Target: a DtxR-family iron (metal) dependent repressor from Bacillota.

Target sequence, possibly a single domain: MTRSEQMKSIYRTFEDYLEAILIIKERQGYVRSTDVASQLGVSQPSVSYSVKRLMKRGFLTRDQNNMLILTDEGSEIARRTYDRHKQLEKIFISIGVDPETAREDACNVEHDLSEKTFQLLCRHFS

Starting nanobody, numbered sequentially along the chain: EVQLVESGGGLVQPGGSLRLSCAASRFIFSFHHMYWVRQAPGKGLEWVSEISAYGSTIKYPDSVKGRFTISRDNAKNTLYLQMNSLRPEDTAVYYCAADNLDDSSDDFEDLDLYRGQGTLVTVSS

Folding the sequences together gives this model.
Amino acid sequence: MTRSEQMKSIYRTFEDYLEAILIIKERQGYVRSTDVASQLGVSQPSVSYSVKRLMKRGFLTRDQNNMLILTDEGSEIARRTYDRHKQLEKIFISIGVDPETAREDACNVEHDLSEKTFQLLCRHFS
Amino acid sequence: EVQLVESGGGLVQPGGSLRLSCAASRFIFSFHHMYWVRQAPGKGLEWVSEISAYGSTIKYPDSVKGRFTISRDNAKNTLYLQMNSLRPEDTAVYYCAADNLDDSSDDFEDLDLYRGQGTLVTVSS
Repeated sequence: MTRSEQMKSIYRTFEDYLEAILIIKERQGYVRSTDVASQLGVSQPSVSYSVKRLMKRGFLTRDQNNMLILTDEGSEIARRTYDRHKQLEKIFISIGVDPETAREDACNVEHDLSEKTFQLLCRHFS
Repeated sequence: EVQLVESGGGLVQPGGSLRLSCAASRFIFSFHHMYWVRQAPGKGLEWVSEISAYGSTIKYPDSVKGRFTISRDNAKNTLYLQMNSLRPEDTAVYYCAADNLDDSSDDFEDLDLYRGQGTLVTVSS
């Protein structure tokens, strides 16, 4: 794996975790590490590892009950990722994809699109 | 691949000022800790300044503290170094650098950094 590919994989992991934490928080008002594992379909050790990295970079913290809390910086990334996901989902629905498939495909595709391609897609379907 | 392009170097008299800029592209600038490093003629690399991804932590070695100011603009993908009260010993090629997101070490000498091609600063009478 090249250095560029390794860097992109780290970005993807950060974005996926931060988005998941945002979604869980909006759904139930608190975020446990087990909730993140369930949301992303990953192991608890994987969550522990990624949470530590996100905390070191200032995107995530814990409250006194060990619940995960997005920092302002983490929230910006989480919201941006979520918004990109929702825009792609709308595009897929607009061309006839069913909502469940559109959601799944938007989640999978967003990591493979350059920012330039994404912006052009949004413009074309706006 | 990461692209960092430095500018703003030149010839300046002792006591003068220069402002260096670094244009970043082909990576997510706001995820990276950024650095200025320099290399004087015949010397190794010297750490000059460090700024965290959102600017909450800024560090300088004693040799430049109080004279140099690092800043960043994440909306413009640009890193800056304001250099005041320049001295002949500040003569060096100045490089913009980004971390590789390796969280295994905090020591500068152990960091694997992406660097630009540099911009020459000459401080001479």

All structures and binding effects described here were computed, not measured.

## Trial 1: F31L and L101Y

The predicted interface after the binder swaps F31L and L101Y was far less stable than that of the parent, the best design so far. In CDR1, F31 had rested against target Y11, E15, F59 and I77, while L101 in CDR3 had met target I10, Y11 and R57. The variant could not be placed reliably, and neither swap could be blamed alone.

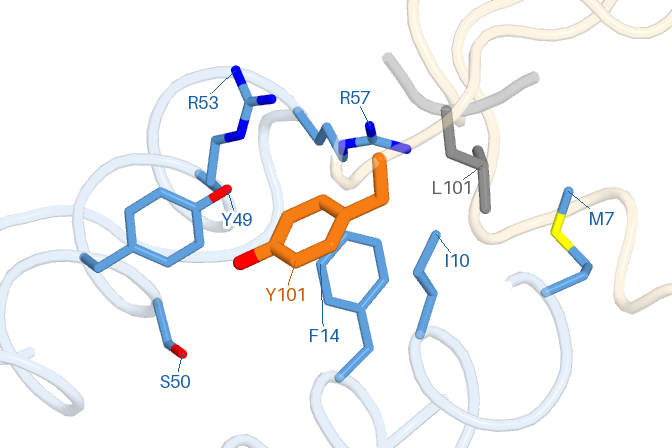
L101Y, with the old side chain in gray, the new in orange, and target residues including I10, F14 and R57 in blue. The close-ups each come from a single predicted structure, whose polar contacts are dashed; some don't hold up in repeat predictions, and the text doesn't count them.

## Trial 2: I28F and H33D

The I28F and H33D mutant looked like a step backward in the predictions. These CDR1 positions had touched target Y11 and R57, respectively. Aspartate can pair with arginine, but no dependable structure emerged to show whether it did.

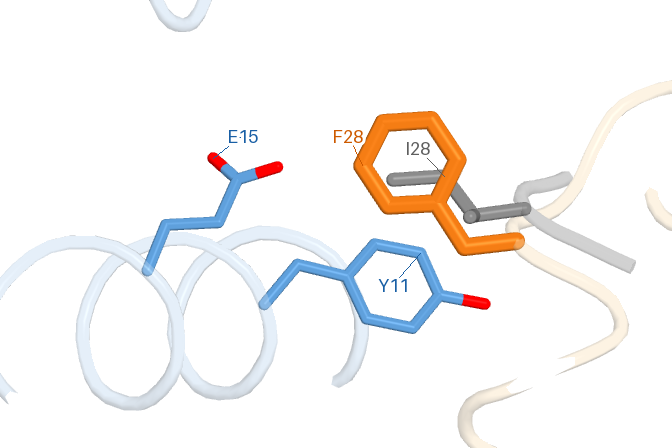
I28F beside target Y11 and E15.

## Trial 3: L101Y and Y114W

Modelling placed L101Y with Y114W far below the parent. Both swaps enlarged CDR3 side chains, with Y114 having lain against target R3 and M7. The binding geometry was uncertain, though a second large loss involving L101Y cast suspicion on that tyrosine.

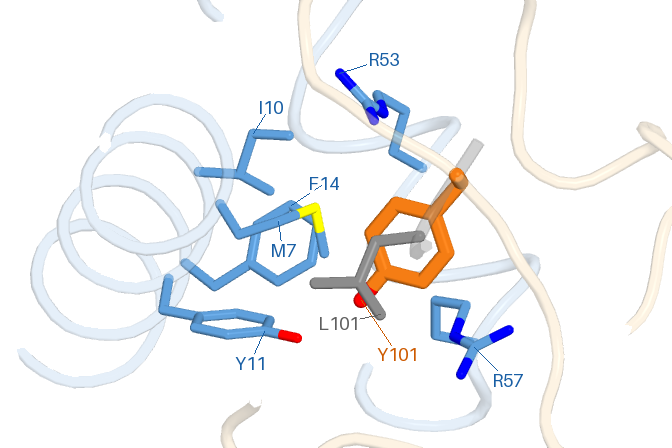
L101Y near target I10, Y11, F14 and R57.

## Trial 4: Y54R and Y114N

After Y54R and Y114N, the modelled interface was plausibly as stable as before, and the parent was kept. In CDR2, Y54 had leaned on target F59 and E73. Arginine gave up F59 but formed a salt bridge with E73 and a hydrogen bond to the target G58 backbone. Binder N114 replaced packing against target R3 and M7 with a hydrogen bond to R3. Polar gains may have offset the lost aromatic contacts.

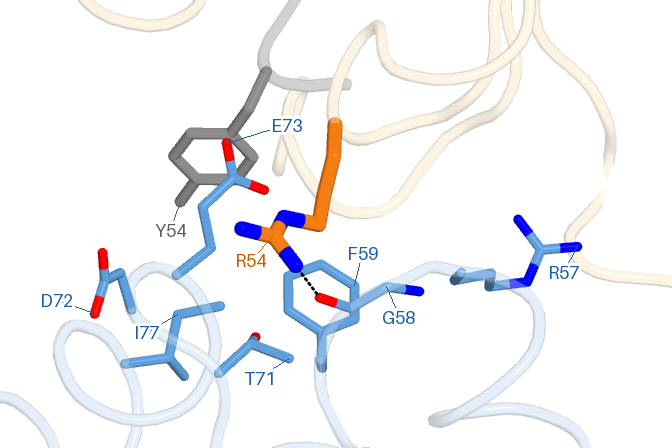
Y54R near target G58, F59, T71 and E73.

## Trial 5: F31W and S104D

The F31W and S104D mutant looked like a predicted improvement and became the parent. The larger ring of W31 kept the phenylalanine's contacts and also reached target F14. In CDR3, S104 had only grazed target K56, whereas aspartate formed salt bridges with target K52 and R53. Fuller hydrophobic packing, complementary charge or both could explain the gain.

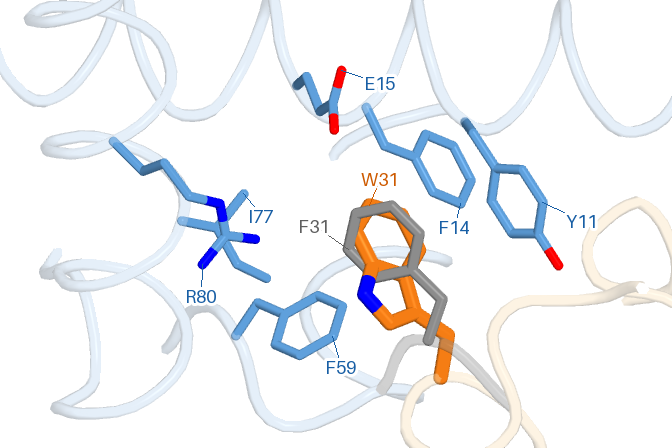
F31W among target Y11, F14, E15, F59 and I77.

## Trial 6: D99E and D104S

The calculations put D99E with D104S below the parent. In CDR3, the longer E99 kept the salt bridge to target R57 and added one to K56, but S104 lost those to target K52 and R53. This suggested that the charge at 104 had been useful, although glutamate may have carried its own cost.

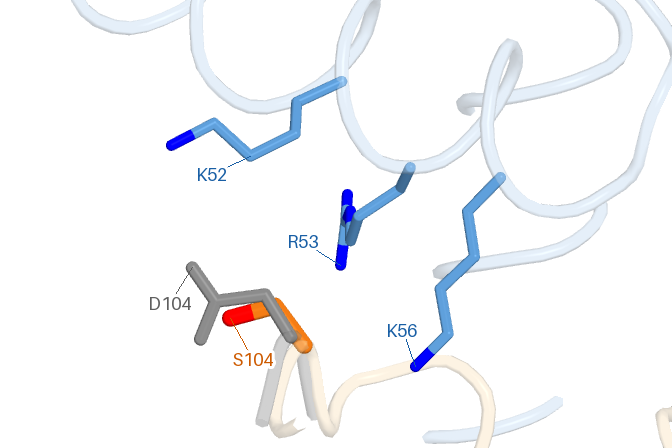
D104S beside target K52, R53 and K56.

## Trial 7: H33L and Y54S

With H33L and Y54S, the predicted interface was plausibly more stable, and both swaps were carried forward. L33 traded a hydrogen bond to the target K56 backbone for packing against K56 and R57. S54 lost the tyrosine's contact with target F59 but hydrogen-bonded to the backbones of target R57 and G58. Binder A53 also gained a backbone bond to R57, and W31 reached target L18. The small serine may have let CDR2 settle closer, though its share was not isolated.

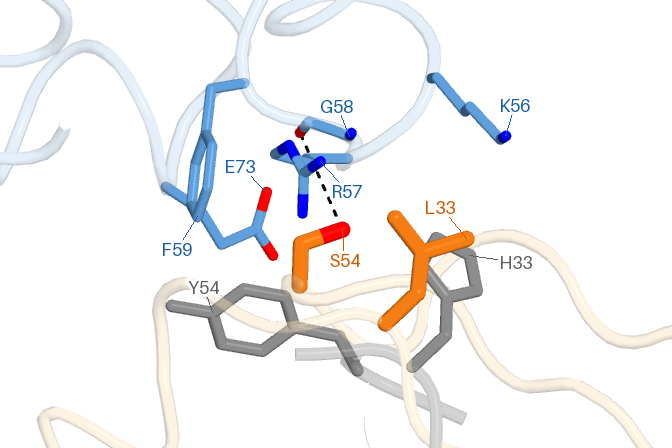
Y54S and H33L with target K56, R57, G58, F59 and E73.

## Trial 8: L101I and D112E

Honestly, the L101I and D112E mutant looked like a wash in the predictions, so the parent stayed. I101 exchanged target M7 for F14 and R57, remaining on a largely hydrophobic surface. Further along CDR3, E112 lost the aspartate's salt bridge to target R3. Either that bridge mattered little or the new packing compensated.

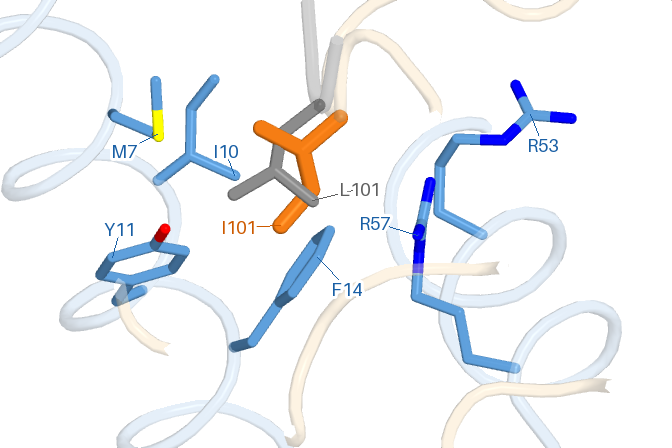
L101I among target M7, I10, Y11, F14 and R57.

## Trial 9: W31M and A53R

Modelling ranked W31M with A53R far below the parent. Methionine removed the broad ring at 31, and arginine put a long, positive side chain where alanine had nestled against target R57 and F59. Lost packing, crowding and repulsion were all possible, but there was no trustworthy structure to distinguish them.

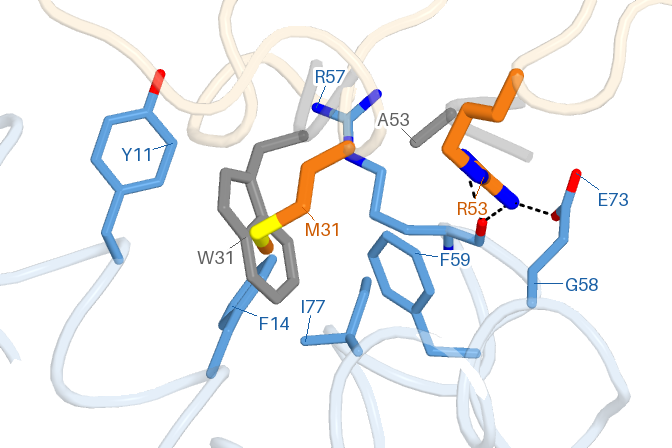
W31M and A53R near target Y11, F14, R57 and F59.

## Trial 10: W31I and Y114D

The interface after W31I and Y114D was predicted to be far less stable. I31 retained only target Y11 and F59, and binder I28 and H32 lost their hydrogen bonds to Y11. D114 exchanged packing on target M7 for a salt bridge with R3, which apparently could not make up for the losses.

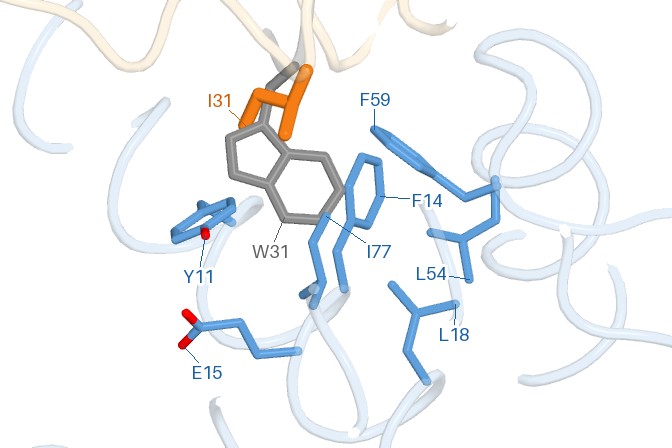
W31I among target Y11, F14, L18, F59 and I77.

## Trial 11: L101Y and D102L

The L101Y and D102L mutant looked like a large step backward when modelled. L102 packed against target Q6 and I10, which aspartate had only brushed. Y101 reached target F14 and R57 but lost M7 and the backbone bond to R53. Binder W31 and S54 also lost hydrogen bonds to target R57 and G58, respectively, suggesting that added bulk in CDR3 disturbed the other loops.

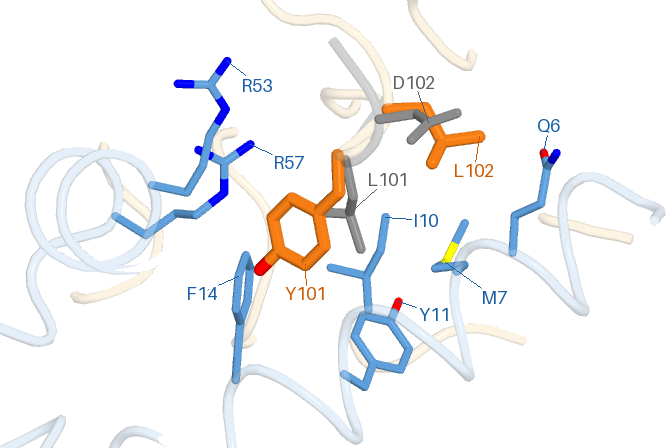
L101Y and D102L near target Q6, I10, Y11 and F14.

## Trial 12: S54R and D102F

Predictions placed S54R with D102F below the parent. R54 gained a salt bridge to target E73, and F102 lay against target Q6 and I10. However, the serine's bonds to the target backbone disappeared, as did those from binder W31 and A53 to target R57. That network was probably worth more than the new contacts.

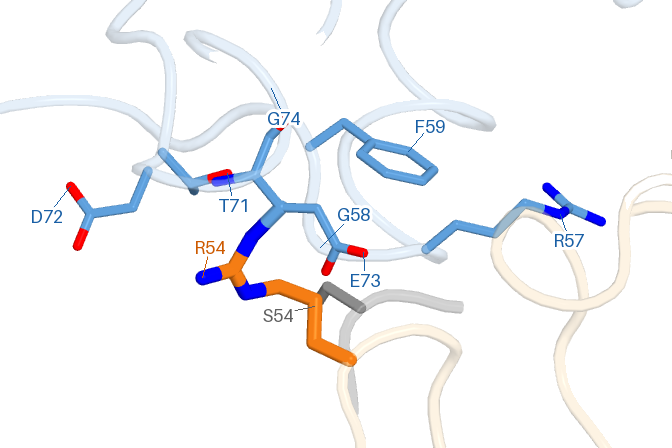
S54R beside target R57, G58 and E73.

## Trial 13: I28L and S52Y

After I28L and S52Y, the computed interface was plausibly less stable. L28 kept the same interactions with target Y11, while Y52 in CDR2 retained target R57 and added K56. The contacts did not explain the decline.

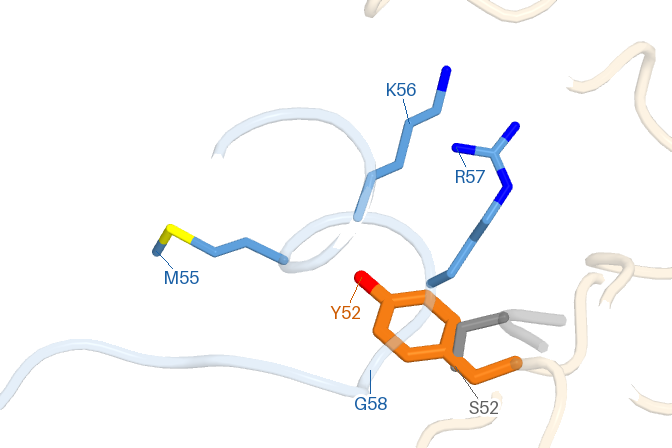
S52Y near target K56 and R57.

## Trial 14: W31P and S56Q

The W31P and S56Q mutant looked like a major predicted setback. S56 in CDR2 had hardly met target G58, whereas W31 had been extensively engaged. Proline, which lacks an aromatic ring and constrains the backbone, was the likelier cause, although the variant's placement remained unresolved.

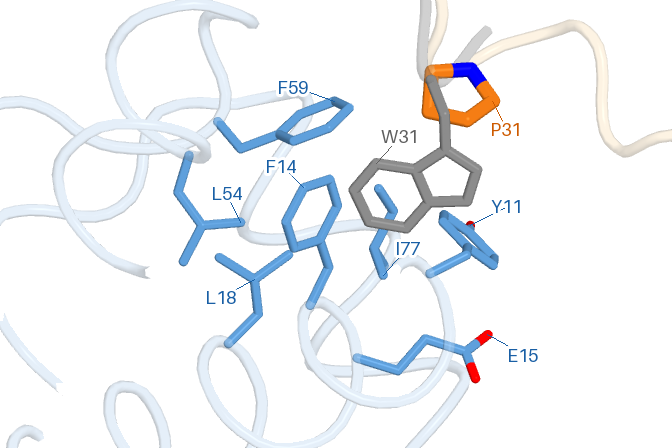
W31P among target Y11, F14, L18 and F59.

## Trial 15: A53M and D99W

The calculations left A53M with D99W far below the parent. Both original residues had engaged target R57, A53 through its backbone and packing, and D99 through a salt bridge. No reliable complex emerged, but added bulk and lost charge plausibly spoiled that fit.

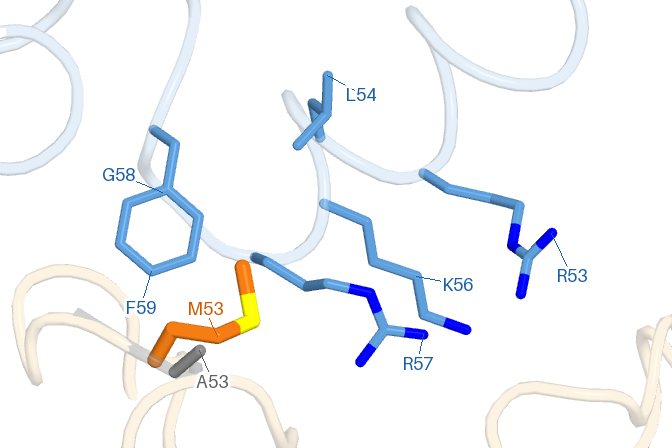
A53M, laid onto the parent's pose, near target R57, G58 and F59.

## Trial 16: D99F and D102K

With D99F and D102K, the interface was expected to be far less stable. Phenylalanine removed the acidic partner of target R57, and lysine added positive charge at a position that had been near target R53. A charge mismatch was a reasonable inference, without a firm structure to confirm it.

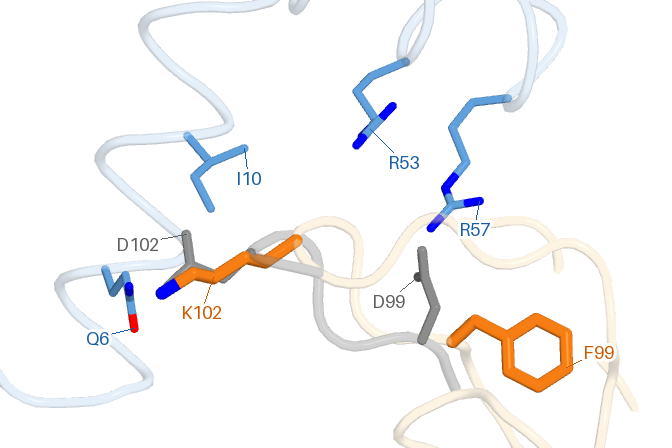
D102K and D99F with target Q6, I10, R53 and R57.

## Trial 17: S54Y and D112K

The S54Y and D112K mutant looked like a step backward in the modelling. Y54 regained target F59 but gave up the bonds to the target R57 and G58 backbones, while K112 lost the bridge to target R3. Since that bridge had also vanished in trial 8 without a net cost, tyrosine seemed the likelier cause, though charge reversal may have contributed.

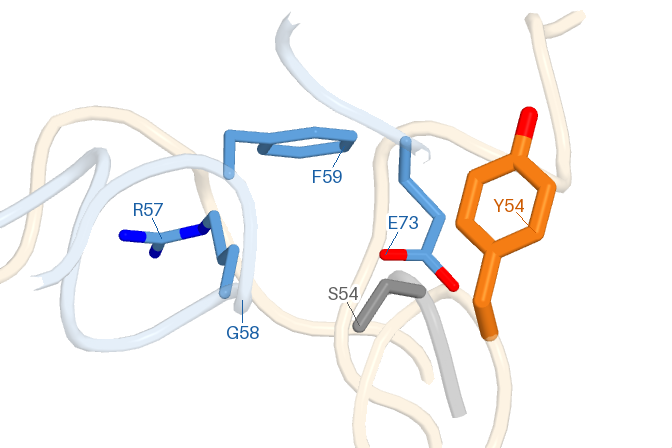
S54Y beside target R57, G58, F59 and E73.

## Trial 18: I28L and L33F

Predictions ranked I28L with L33F below the parent. L28 again preserved its contacts with target Y11. F33 kept target K56 but lost R57, and binder A53 lost its backbone bond to R57. The ring may have been too bulky, but I28L, shared with trial 13, could not be cleared.

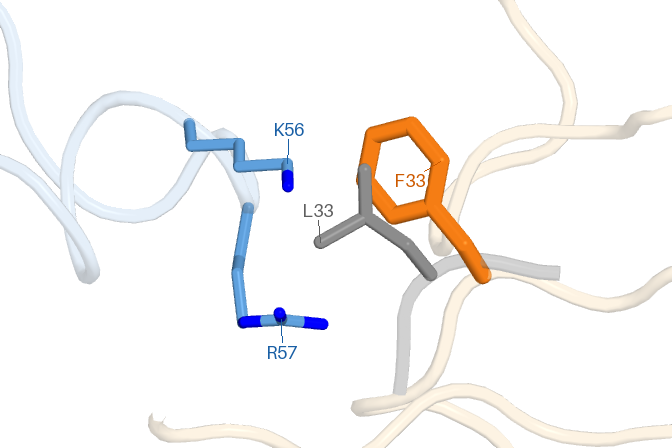
L33F beside target K56 and R57.

## The resulting design

The best design came from trial 7 and carried F31W, H33L, Y54S and S104D. Its predicted binding ranked far above the start's, with moderate confidence in the modelled interface.

Final sequence: EVQLVESGGGLVQPGGSLRLSCAASRFIFSWHLMYWVRQAPGKGLEWVSEISASGSTIKYPDSVKGRFTISRDNAKNTLYLQMNSLRPEDTAVYYCAADNLDDDSDDFEDLDLYRGQGTLVTVSS

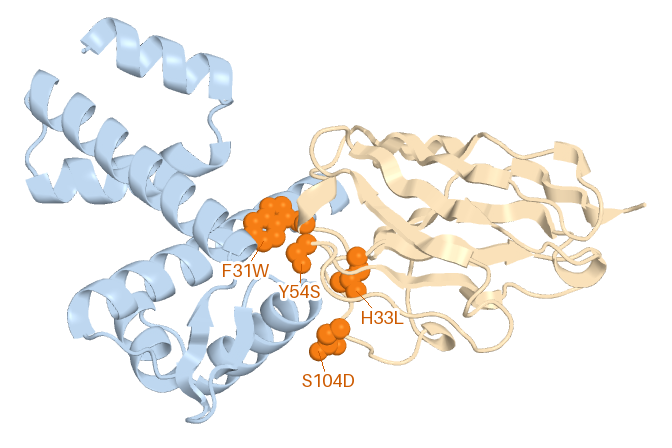
The whole complex, with the target in pale blue, the binder in pale orange, and the F31W, H33L, Y54S and S104D side chains as orange spheres.

## What this target wants

The predictions favored a large aromatic at binder position 31, with tryptophan spanning target Y11, F14, L18, F59 and I77, and binder I28 and H32 holding Y11 alongside it. They also favored small residues at 52 to 54, where A53 and S54 bonded to the target backbone around R57 and G58. Medium aliphatic side chains suited 33 (leucine) and 101 (leucine or possibly isoleucine).

Acidic CDR3 residues complemented the target's basic helix, with D99 pairing with target R57 and D106 with target K56. Aspartate was also favored at 104, although in the final model it lay against target Y49 without its earlier salt bridges.

Because swaps came in pairs, individual preferences remained inferences. The predictions argued against shrinking 31, placing tyrosine at 101, adding bulk at 52 to 54, or replacing D99 with an aromatic.